Antibody Fv variants against a DNA-binding helix-turn-helix protein

Target, a DNA-binding helix-turn-helix protein: MKQEKLDALKVELFKKKISYKKLAFYIGVSVNTINKRMNGRGEFDCAEATLISDLLGLDVNKRVEFFLSK

Starting Fv, numbered sequentially along each chain: VH: EVQLVQSGAEVKKPGESLKISCKGSGYDVTKYQLGWVRQMPGKGLEWMGIISLRYNAIRYSPSFQGQVTISADKSISTAYLQWSSLKASDTAMYYCARGVDGRKHPFAFGYWGQGTLVTVSS VL: QSVLTQPPSVSGAPGQRVTISCTGSSSNSRNLLSRHWYQQLPGTAPKLLIYGNNNRASGVPDRFSGSKSGTSASLAITGLQSEDEADYYCQSYDPSLFAIVFGGGTKLTVL

Co-folded model of the target and the binder:
Amino acid sequence: MKQEKLDALKVELFKKKISYKKLAFYIGVSVNTINKRMNGRGEFDCAEATLISDLLGLDVNKRVEFFLSK
Amino acid sequence: EVQLVQSGAEVKKPGESLKISCKGSGYDVTKYQLGWVRQMPGKGLEWMGIISLRYNAIRYSPSFQGQVTISADKSISTAYLQWSSLKASDTAMYYCARGVDGRKHPFAFGYWGQGTLVTVSS
Amino acid sequence: QSVLTQPPSVSGAPGQRVTISCTGSSSNSRNLLSRHWYQQLPGTAPKLLIYGNNNRASGVPDRFSGSKSGTSASLAITGLQSEDEADYYCQSYDPSLFAIVFGGGTKLTVL
Repeated sequence: MKQEKLDALKVELFKKKISYKKLAFYIGVSVNTINKRMNGRGEFDCAEATLISDLLGLDVNKRVEFFLSK
Repeated sequence: EVQLVQSGAEVKKPGESLKISCKGSGYDVTKYQLGWVRQMPGKGLEWMGIISLRYNAIRYSPSFQGQVTISADKSISTAYLQWSSLKASDTAMYYCARGVDGRKHPFAFGYWGQGTLVTVSS
Repeated sequence: QSVLTQPPSVSGAPGQRVTISCTGSSSNSRNLLSRHWYQQLPGTAPKLLIYGNNNRASGVPDRFSGSKSGTSASLAITGLQSEDEADYYCQSYDPSLFAIVFGGGTKLTVL
């Protein structure tokens, strides 16, 4: 995922008051894994993207923008 | 077939320690989260905590943080719930439970142990 | 009070339809996620019926169904049978509490 999209995702997390700790708990990974993913190391898989989209309440347009487009 | 087999019923006195177990079979324990649930006599279900062996993560309910210890031994596919000093109010049925799938619905508990009844009385 | 509210009891006659509600509390109800439903027969462990609002667990008859609208979810049982007499729990995740939460449970009586 490009850093521009990762930064937009961080803004959505901030708006919903979802810390990396809360995100890690919900998708079943370590906080260190979230830090790596948010700094462009590795990628969220389809299951993780779905869980994140549900947690953030993303509409179809934002789901496509963050996870389904280049 | 997925099975979760818990250790047998316990009768303890206040102040004693206790460690109960949940042994999983029929699945790769490193791909699933395992939760602990308390049910006090005549009461509802209460989530106590969850352990993910894939990412080596343990999370406690705020109500149980510092009250119990959750652990696991992956080599024998076994999770544990542990008290350092039991109270009479710890008298309850304790269940372990595994997610229905590994990633899509991590908090939907599709498989349950038979329960371990813990009785704490003088 | 409980984050998830269920009626304490419901009843129905054999063959009828019953519903059990599961409503999030007002303070953080919009942040509650998917609802899951469990059946607990007397003296037994809970059994998953419905997960992700509306997916039936393996081996669960299609007369059990789930739905969610806004903060409220519902379990419906059609063609009610005597073996359906049990306690029913809803469950969700509350990111505001940082916790997995269960409803208080609903006792279903078959008349």

All structures and binding effects described here are computational predictions, and none is measured experimentally.

1. Against the starting design, the first incumbent, heavy p.Tyr55Phe + light p.Leu33Phe + light p.Ser96Gly + light p.Phe98Arg is predicted to bind worse. In the incumbent, heavy Tyr55 rests on target Gly28 and Val29, light Leu33 on target Tyr26 and Leu55, and light Phe98 on target Lys22 and Phe25; light Ser96 has no stable partner. The variant cannot be placed reliably. Arginine near target Lys22 may be repelled, although no mutation is isolated.

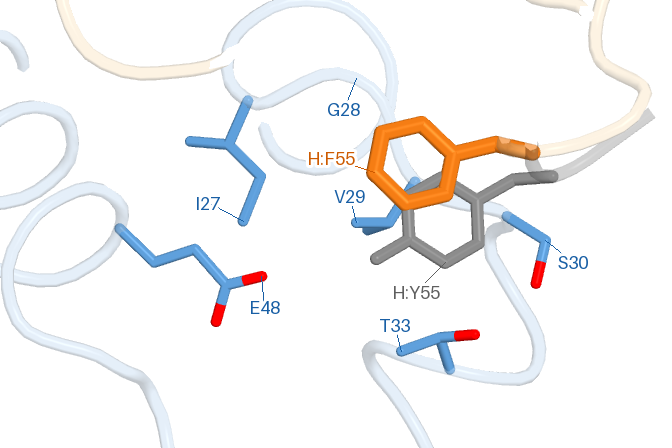
Heavy p.Tyr55Phe overlaid on the incumbent's pose, with the old side chain gray, the new one orange and target residues, including Gly28, Val29 and Ser30, blue. Throughout, dashed lines are the polar contacts of just the one model drawn; only those that persist from model to model count as bonds in the text.

2. It would seem that heavy p.Gln33Tyr leaves predicted affinity lower. This CDR-H1 glutamine only grazes target Phe25. An aromatic ring could in principle offer more contact, but the variant has no dependable binding geometry, so contacts do not explain the loss.

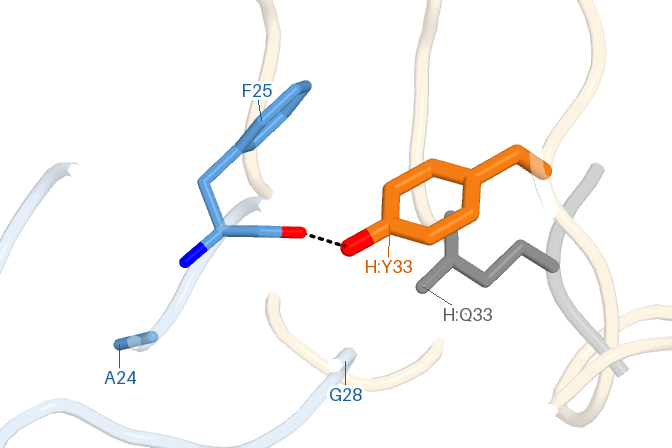
Heavy p.Gln33Tyr beside target Ala24, Phe25 and Gly28.

3. Grafting heavy p.Tyr55Gly + light p.Tyr93Ala + light p.Phe98Leu onto the incumbent loosens its modelled grip. The mutations remove rings that cover target Gly28 and Val29, Tyr26, and Lys22 and Phe25, respectively. The resulting complex is uncertain, and lost packing surface is a plausible cause.

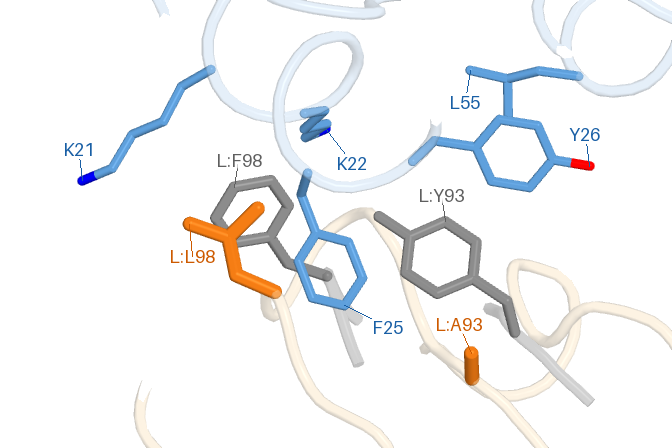
Light p.Tyr93Ala + light p.Phe98Leu with target Lys22, Phe25, Tyr26 and Leu55.

4. Relative to the incumbent, heavy p.Arg103Tyr + light p.Leu33Asn + light p.Ser96Trp is computed to be worse. Heavy Arg103 in CDR-H3 forms salt bridges with target Asp45 and Glu48, which neutral tyrosine cannot replace. Polar asparagine may also suit target Tyr26 and Leu55 less well than leucine does. With no reliable placement, the tryptophan's role is unknown.

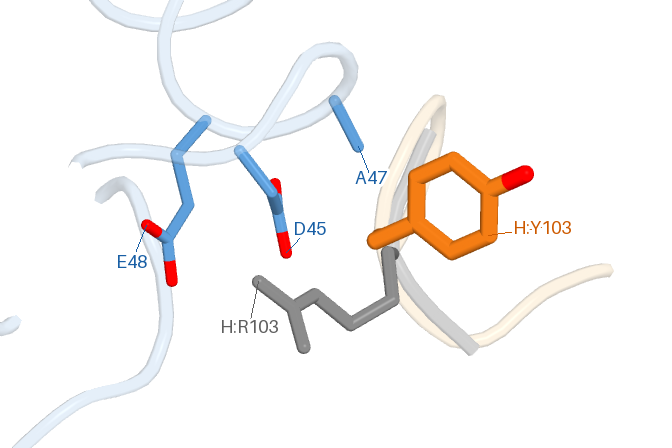
Heavy p.Arg103Tyr overlaid on the incumbent's pose, near target Asp45, Ala47 and Glu48.

5. Heavy p.Tyr55Leu + heavy p.Phe107Ile + light p.Phe98Gln would seem to lower the expected affinity. Heavy Phe107 lies against target Phe25 and Tyr26 in the incumbent. Its ring is lost along with those at heavy 55 and light 98, and the smaller replacements may cover the target less fully. Their own contacts are unresolved.

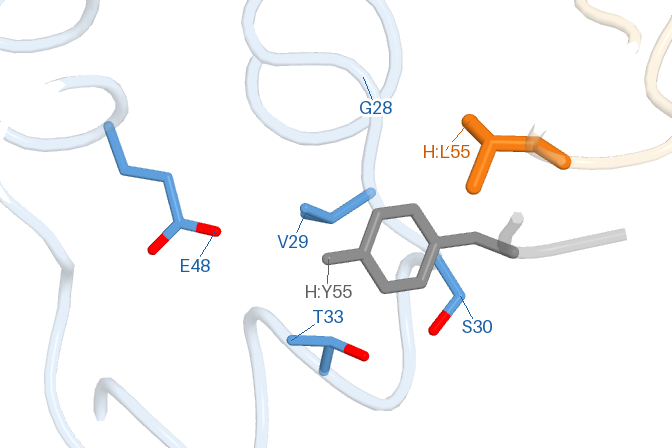
Heavy p.Tyr55Leu beside target Gly28, Val29 and Ser30.

6. Introducing heavy p.Arg103Gly + light p.Phe98Tyr + light p.Ile100Val weakens the incumbent's predicted hold. Glycine removes the charge that pairs with target Asp45 and Glu48 and may make CDR-H3 more flexible. The light mutations add a hydroxyl to the ring at target Lys22 and Phe25 and trim a residue with no lasting contact. No trustworthy complex emerges, and the effects cannot be separated.

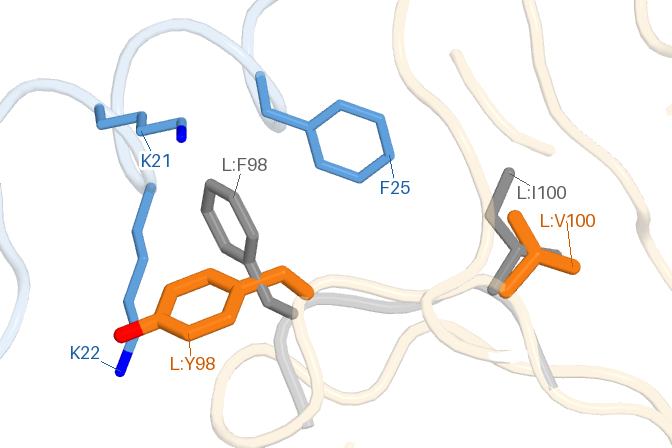
Light p.Phe98Tyr + light p.Ile100Val overlaid on the incumbent's pose, with target Lys21, Lys22 and Phe25.

7. Compared with the incumbent, heavy p.Tyr55His + heavy p.Arg59Ile + heavy p.Phe107Val + light p.Leu33Gly is predicted to be worse. Heavy Arg59 leans on target Phe25, and the other replaced residues together cover target Phe25, Tyr26, Gly28, Val29 and Leu55. Every replacement is smaller, which probably thins the interface, although the variant's orientation is uncertain.

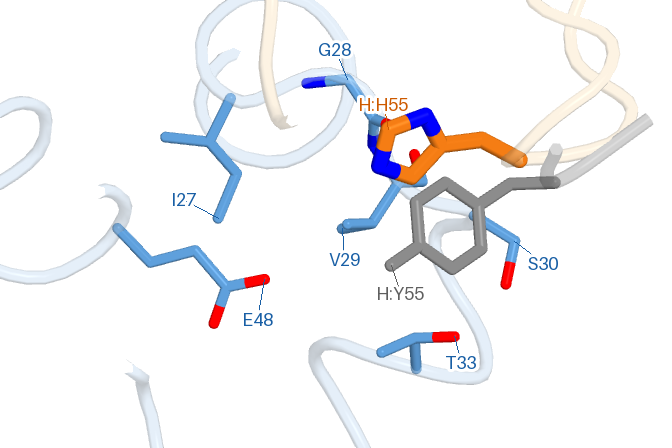
Heavy p.Tyr55His overlaid on the incumbent's pose, near target Gly28, Val29 and Ser30.

8. It would seem that heavy p.Ser52Leu leaves predicted affinity about where it was. The CDR-H2 serine has no persistent partner, whereas leucine reaches target Phe25. This added nonpolar contact brings no evident advantage, and the starting design remains the incumbent.

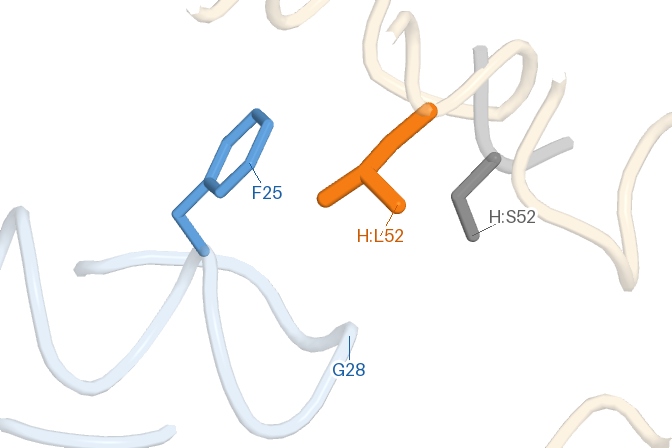
Heavy p.Ser52Leu with target Phe25 and Gly28.

9. Grafting heavy p.Pro106Ile onto the incumbent loosens its computed grip. The proline sits against target Leu51, while the isoleucine variant cannot be positioned with confidence. Because isoleucine is also nonpolar, proline's compact shape or its restraint of the CDR-H3 backbone may be what matters.

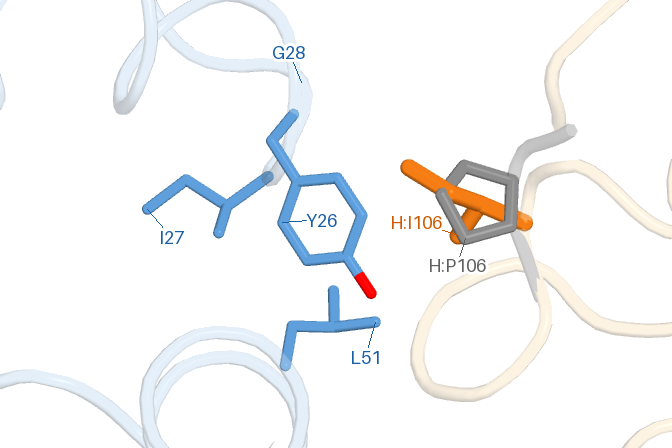
Heavy p.Pro106Ile near target Tyr26, Ile27 and Leu51.

10. Set against the incumbent, heavy p.Tyr55Trp is predicted to be roughly equivalent. Tryptophan keeps the contacts with target Gly28 and Val29 and extends to Ser30. This target loop appears to accept either flat ring without rewarding the larger one, and tyrosine is retained.

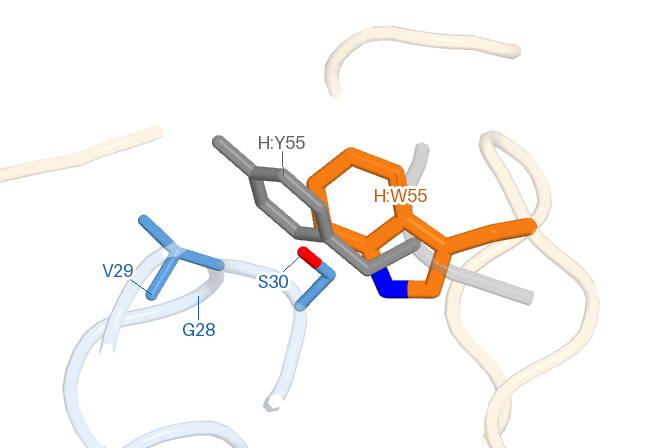
Heavy p.Tyr55Trp with target Gly28, Val29 and Ser30, the earlier binder overlaid on the variant's pose.

11. Heavy p.Gln33Tyr + light p.Tyr93Phe + light p.Pro95Thr would seem to leave predicted affinity far higher. Where glutamine only brushes target Phe25, heavy Tyr33 packs against it and hydrogen-bonds to its backbone. In CDR-L3, light Phe93 and Thr95 keep their predecessors' contacts with target Tyr26 and Leu55, respectively, and light Phe98 gains contact with target Tyr26. Since the heavy mutation alone is unfavorable in variant 2, one or both light mutations may help seat the tyrosine. This variant becomes the incumbent.

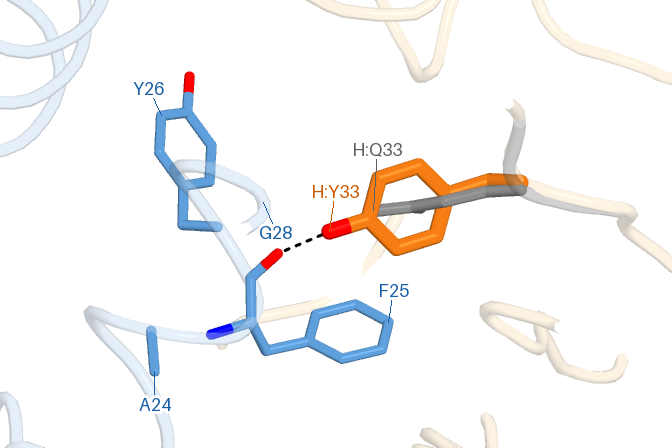
Heavy p.Gln33Tyr with target Phe25, Tyr26 and Gly28, the earlier binder overlaid on the variant's pose.

12. Adding heavy p.Ser52Leu to this incumbent improves its modelled grip. Serine makes no stable contact, but leucine rests on target Gly28, and heavy Tyr33 gains hydrogen bonds to the backbone of target Tyr26 and Gly28. Leucine may settle the tyrosine against the target, which would explain its neutrality in variant 8, where that tyrosine is absent. The mutation is carried forward.

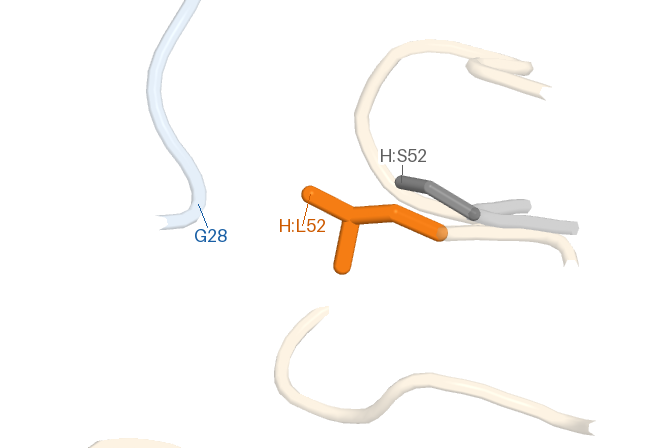
Heavy p.Ser52Leu beside target Gly28.

13. Against the incumbent, heavy p.Tyr33Ser + heavy p.Ile50Val + light p.Phe93Glu is computed to be far worse. Serine is probably too short to reach the backbone of target Phe25, Tyr26 and Gly28 as tyrosine does. Valine shortens a side chain touching target Phe25, and glutamate puts charge where a ring meets target Tyr26. Any of these could contribute, and the variant has no reliable bound arrangement.

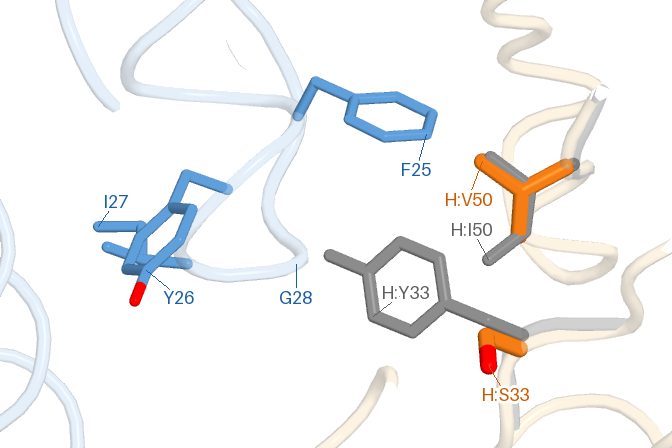
Heavy p.Tyr33Ser + heavy p.Ile50Val overlaid on the incumbent's pose, with target Phe25 through Gly28.

14. It would seem that heavy p.Tyr33Phe + heavy p.Tyr55Val + light p.Phe98Leu leaves expected affinity far lower. Phenylalanine lacks the hydroxyl that heavy Tyr33 offers the target backbone. Heavy 55 loses the ring lying on target Val29 and Ser30, and light 98 loses the ring touching target Lys22, Tyr26 and Leu55. Hydrogen bonding and packing probably both suffer, though the new contacts are undetermined.

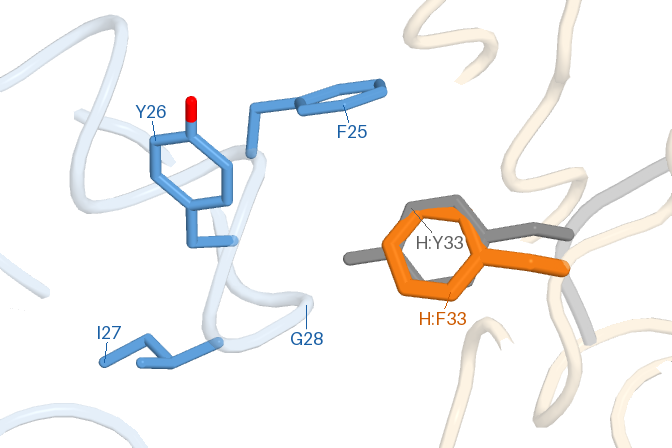
Heavy p.Tyr33Phe beside target Phe25 through Gly28.

15. Grafting heavy p.Tyr33Phe + heavy p.Ile58Thr + heavy p.Pro106Lys + heavy p.Phe107Tyr onto the incumbent greatly loosens its predicted grip. Heavy Phe33 touches target Phe25 and Gly28 but makes none of tyrosine's backbone hydrogen bonds. Heavy Lys106 trades proline's contact with target Leu51 for packing and a backbone hydrogen bond at target Tyr26. Heavy Tyr107 keeps target Tyr26 but loses Phe25, which heavy 58 only skims before and after. The missing hydroxyl at heavy 33 is a likely contributor, but it is not tested alone.

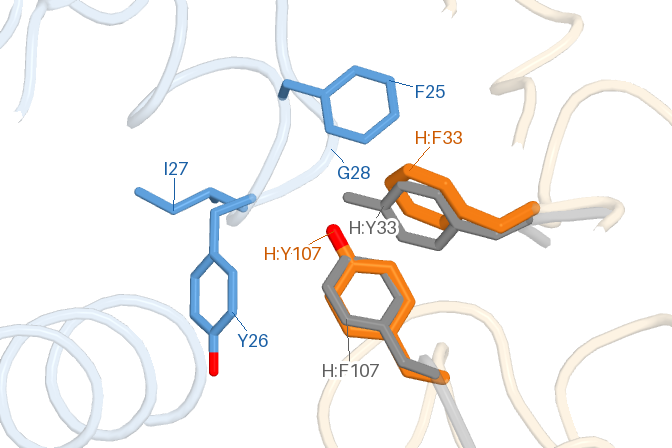
Heavy p.Tyr33Phe + heavy p.Phe107Tyr with target Phe25 through Gly28.

16. Relative to the incumbent, heavy p.Leu53Arg + light p.Arg35Val + light p.Asn53Asp is predicted to be about equivalent. None of these positions engages the target steadily in either design. Elsewhere, light Leu33 shifts from target Tyr26 to Asp54, heavy Tyr33 loses its bond to the target Tyr26 backbone, and heavy Ala57 leaves target Phe25. These shifts appear tolerated, but the mutations are not kept.

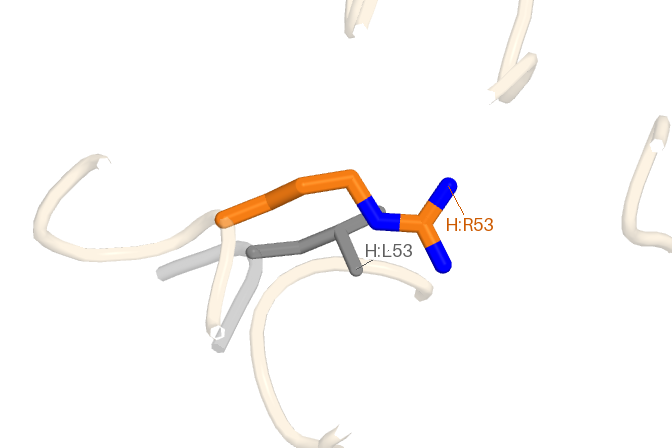
Heavy p.Leu53Arg, with no target residue near enough to be drawn.

17. Heavy p.Arg54Lys + heavy p.Gly102Asn + heavy p.Lys104Thr + light p.Ala57Pro would seem to leave predicted affinity higher. Heavy Asn102 newly grazes target Leu51, heavy Thr104 brushes it as the lysine does, and heavy 54 and light 57 still lack stable partners. Heavy Pro106 gains contact with target Tyr26, while light Phe98 loses target Leu55. A small adjustment of CDR-H3 is possible, but the contacts do not clearly explain the gain. All four mutations are kept.

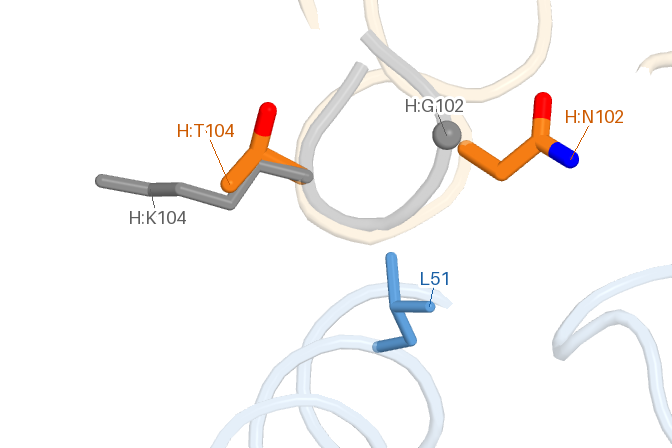
Heavy p.Gly102Asn + heavy p.Lys104Thr near target Leu51.

Variant 17, which also carries the mutations of variants 11 and 12, is the best overall. Its interface is modelled with confidence, and it is predicted to bind far better than the starting design.

Final Fv: VH: EVQLVQSGAEVKKPGESLKISCKGSGYDVTKYYLGWVRQMPGKGLEWMGIILLKYNAIRYSPSFQGQVTISADKSISTAYLQWSSLKASDTAMYYCARGVDNRTHPFAFGYWGQGTLVTVSS VL: QSVLTQPPSVSGAPGQRVTISCTGSSSNSRNLLSRHWYQQLPGTAPKLLIYGNNNRPSGVPDRFSGSKSGTSASLAITGLQSEDEADYYCQSFDTSLFAIVFGGGTKLTVL

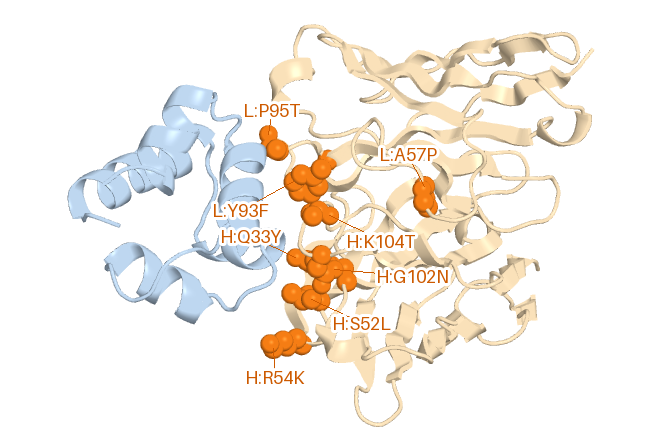
The final complex, with the target pale blue, the binder pale orange and side chains that differ from the start as orange spheres.

The predictions favor a binder that surrounds the helical target residues Phe25 and Tyr26 with aromatic and nonpolar side chains, here heavy Ile50, Ala57, Pro106 and Phe107 and light Leu33 and Phe93. They favor tyrosine at heavy 33, offering a ring to target Phe25 and a hydroxyl to the nearby backbone, when light Phe93 and Thr95 accompany it. In that setting, leucine at heavy 52 helps further, resting on target Gly28.

At the edges, the favored designs keep tyrosine at heavy 55 over target Val29 and Ser30 (tryptophan is tolerated in the starting design), phenylalanine at light 98 against target Lys22, and arginine at heavy 103 paired with target Asp45. Heavy Arg59 also covers target Phe25, though its charge lies close to that of target Lys22.

The predictions disfavor replacing heavy Pro106 at target Leu51. On the evidence of combined mutations, they also argue against shrinking the interface rings, removing the heavy Tyr33 hydroxyl or the heavy Arg103 charge, and putting charged side chains at light 93 or 98.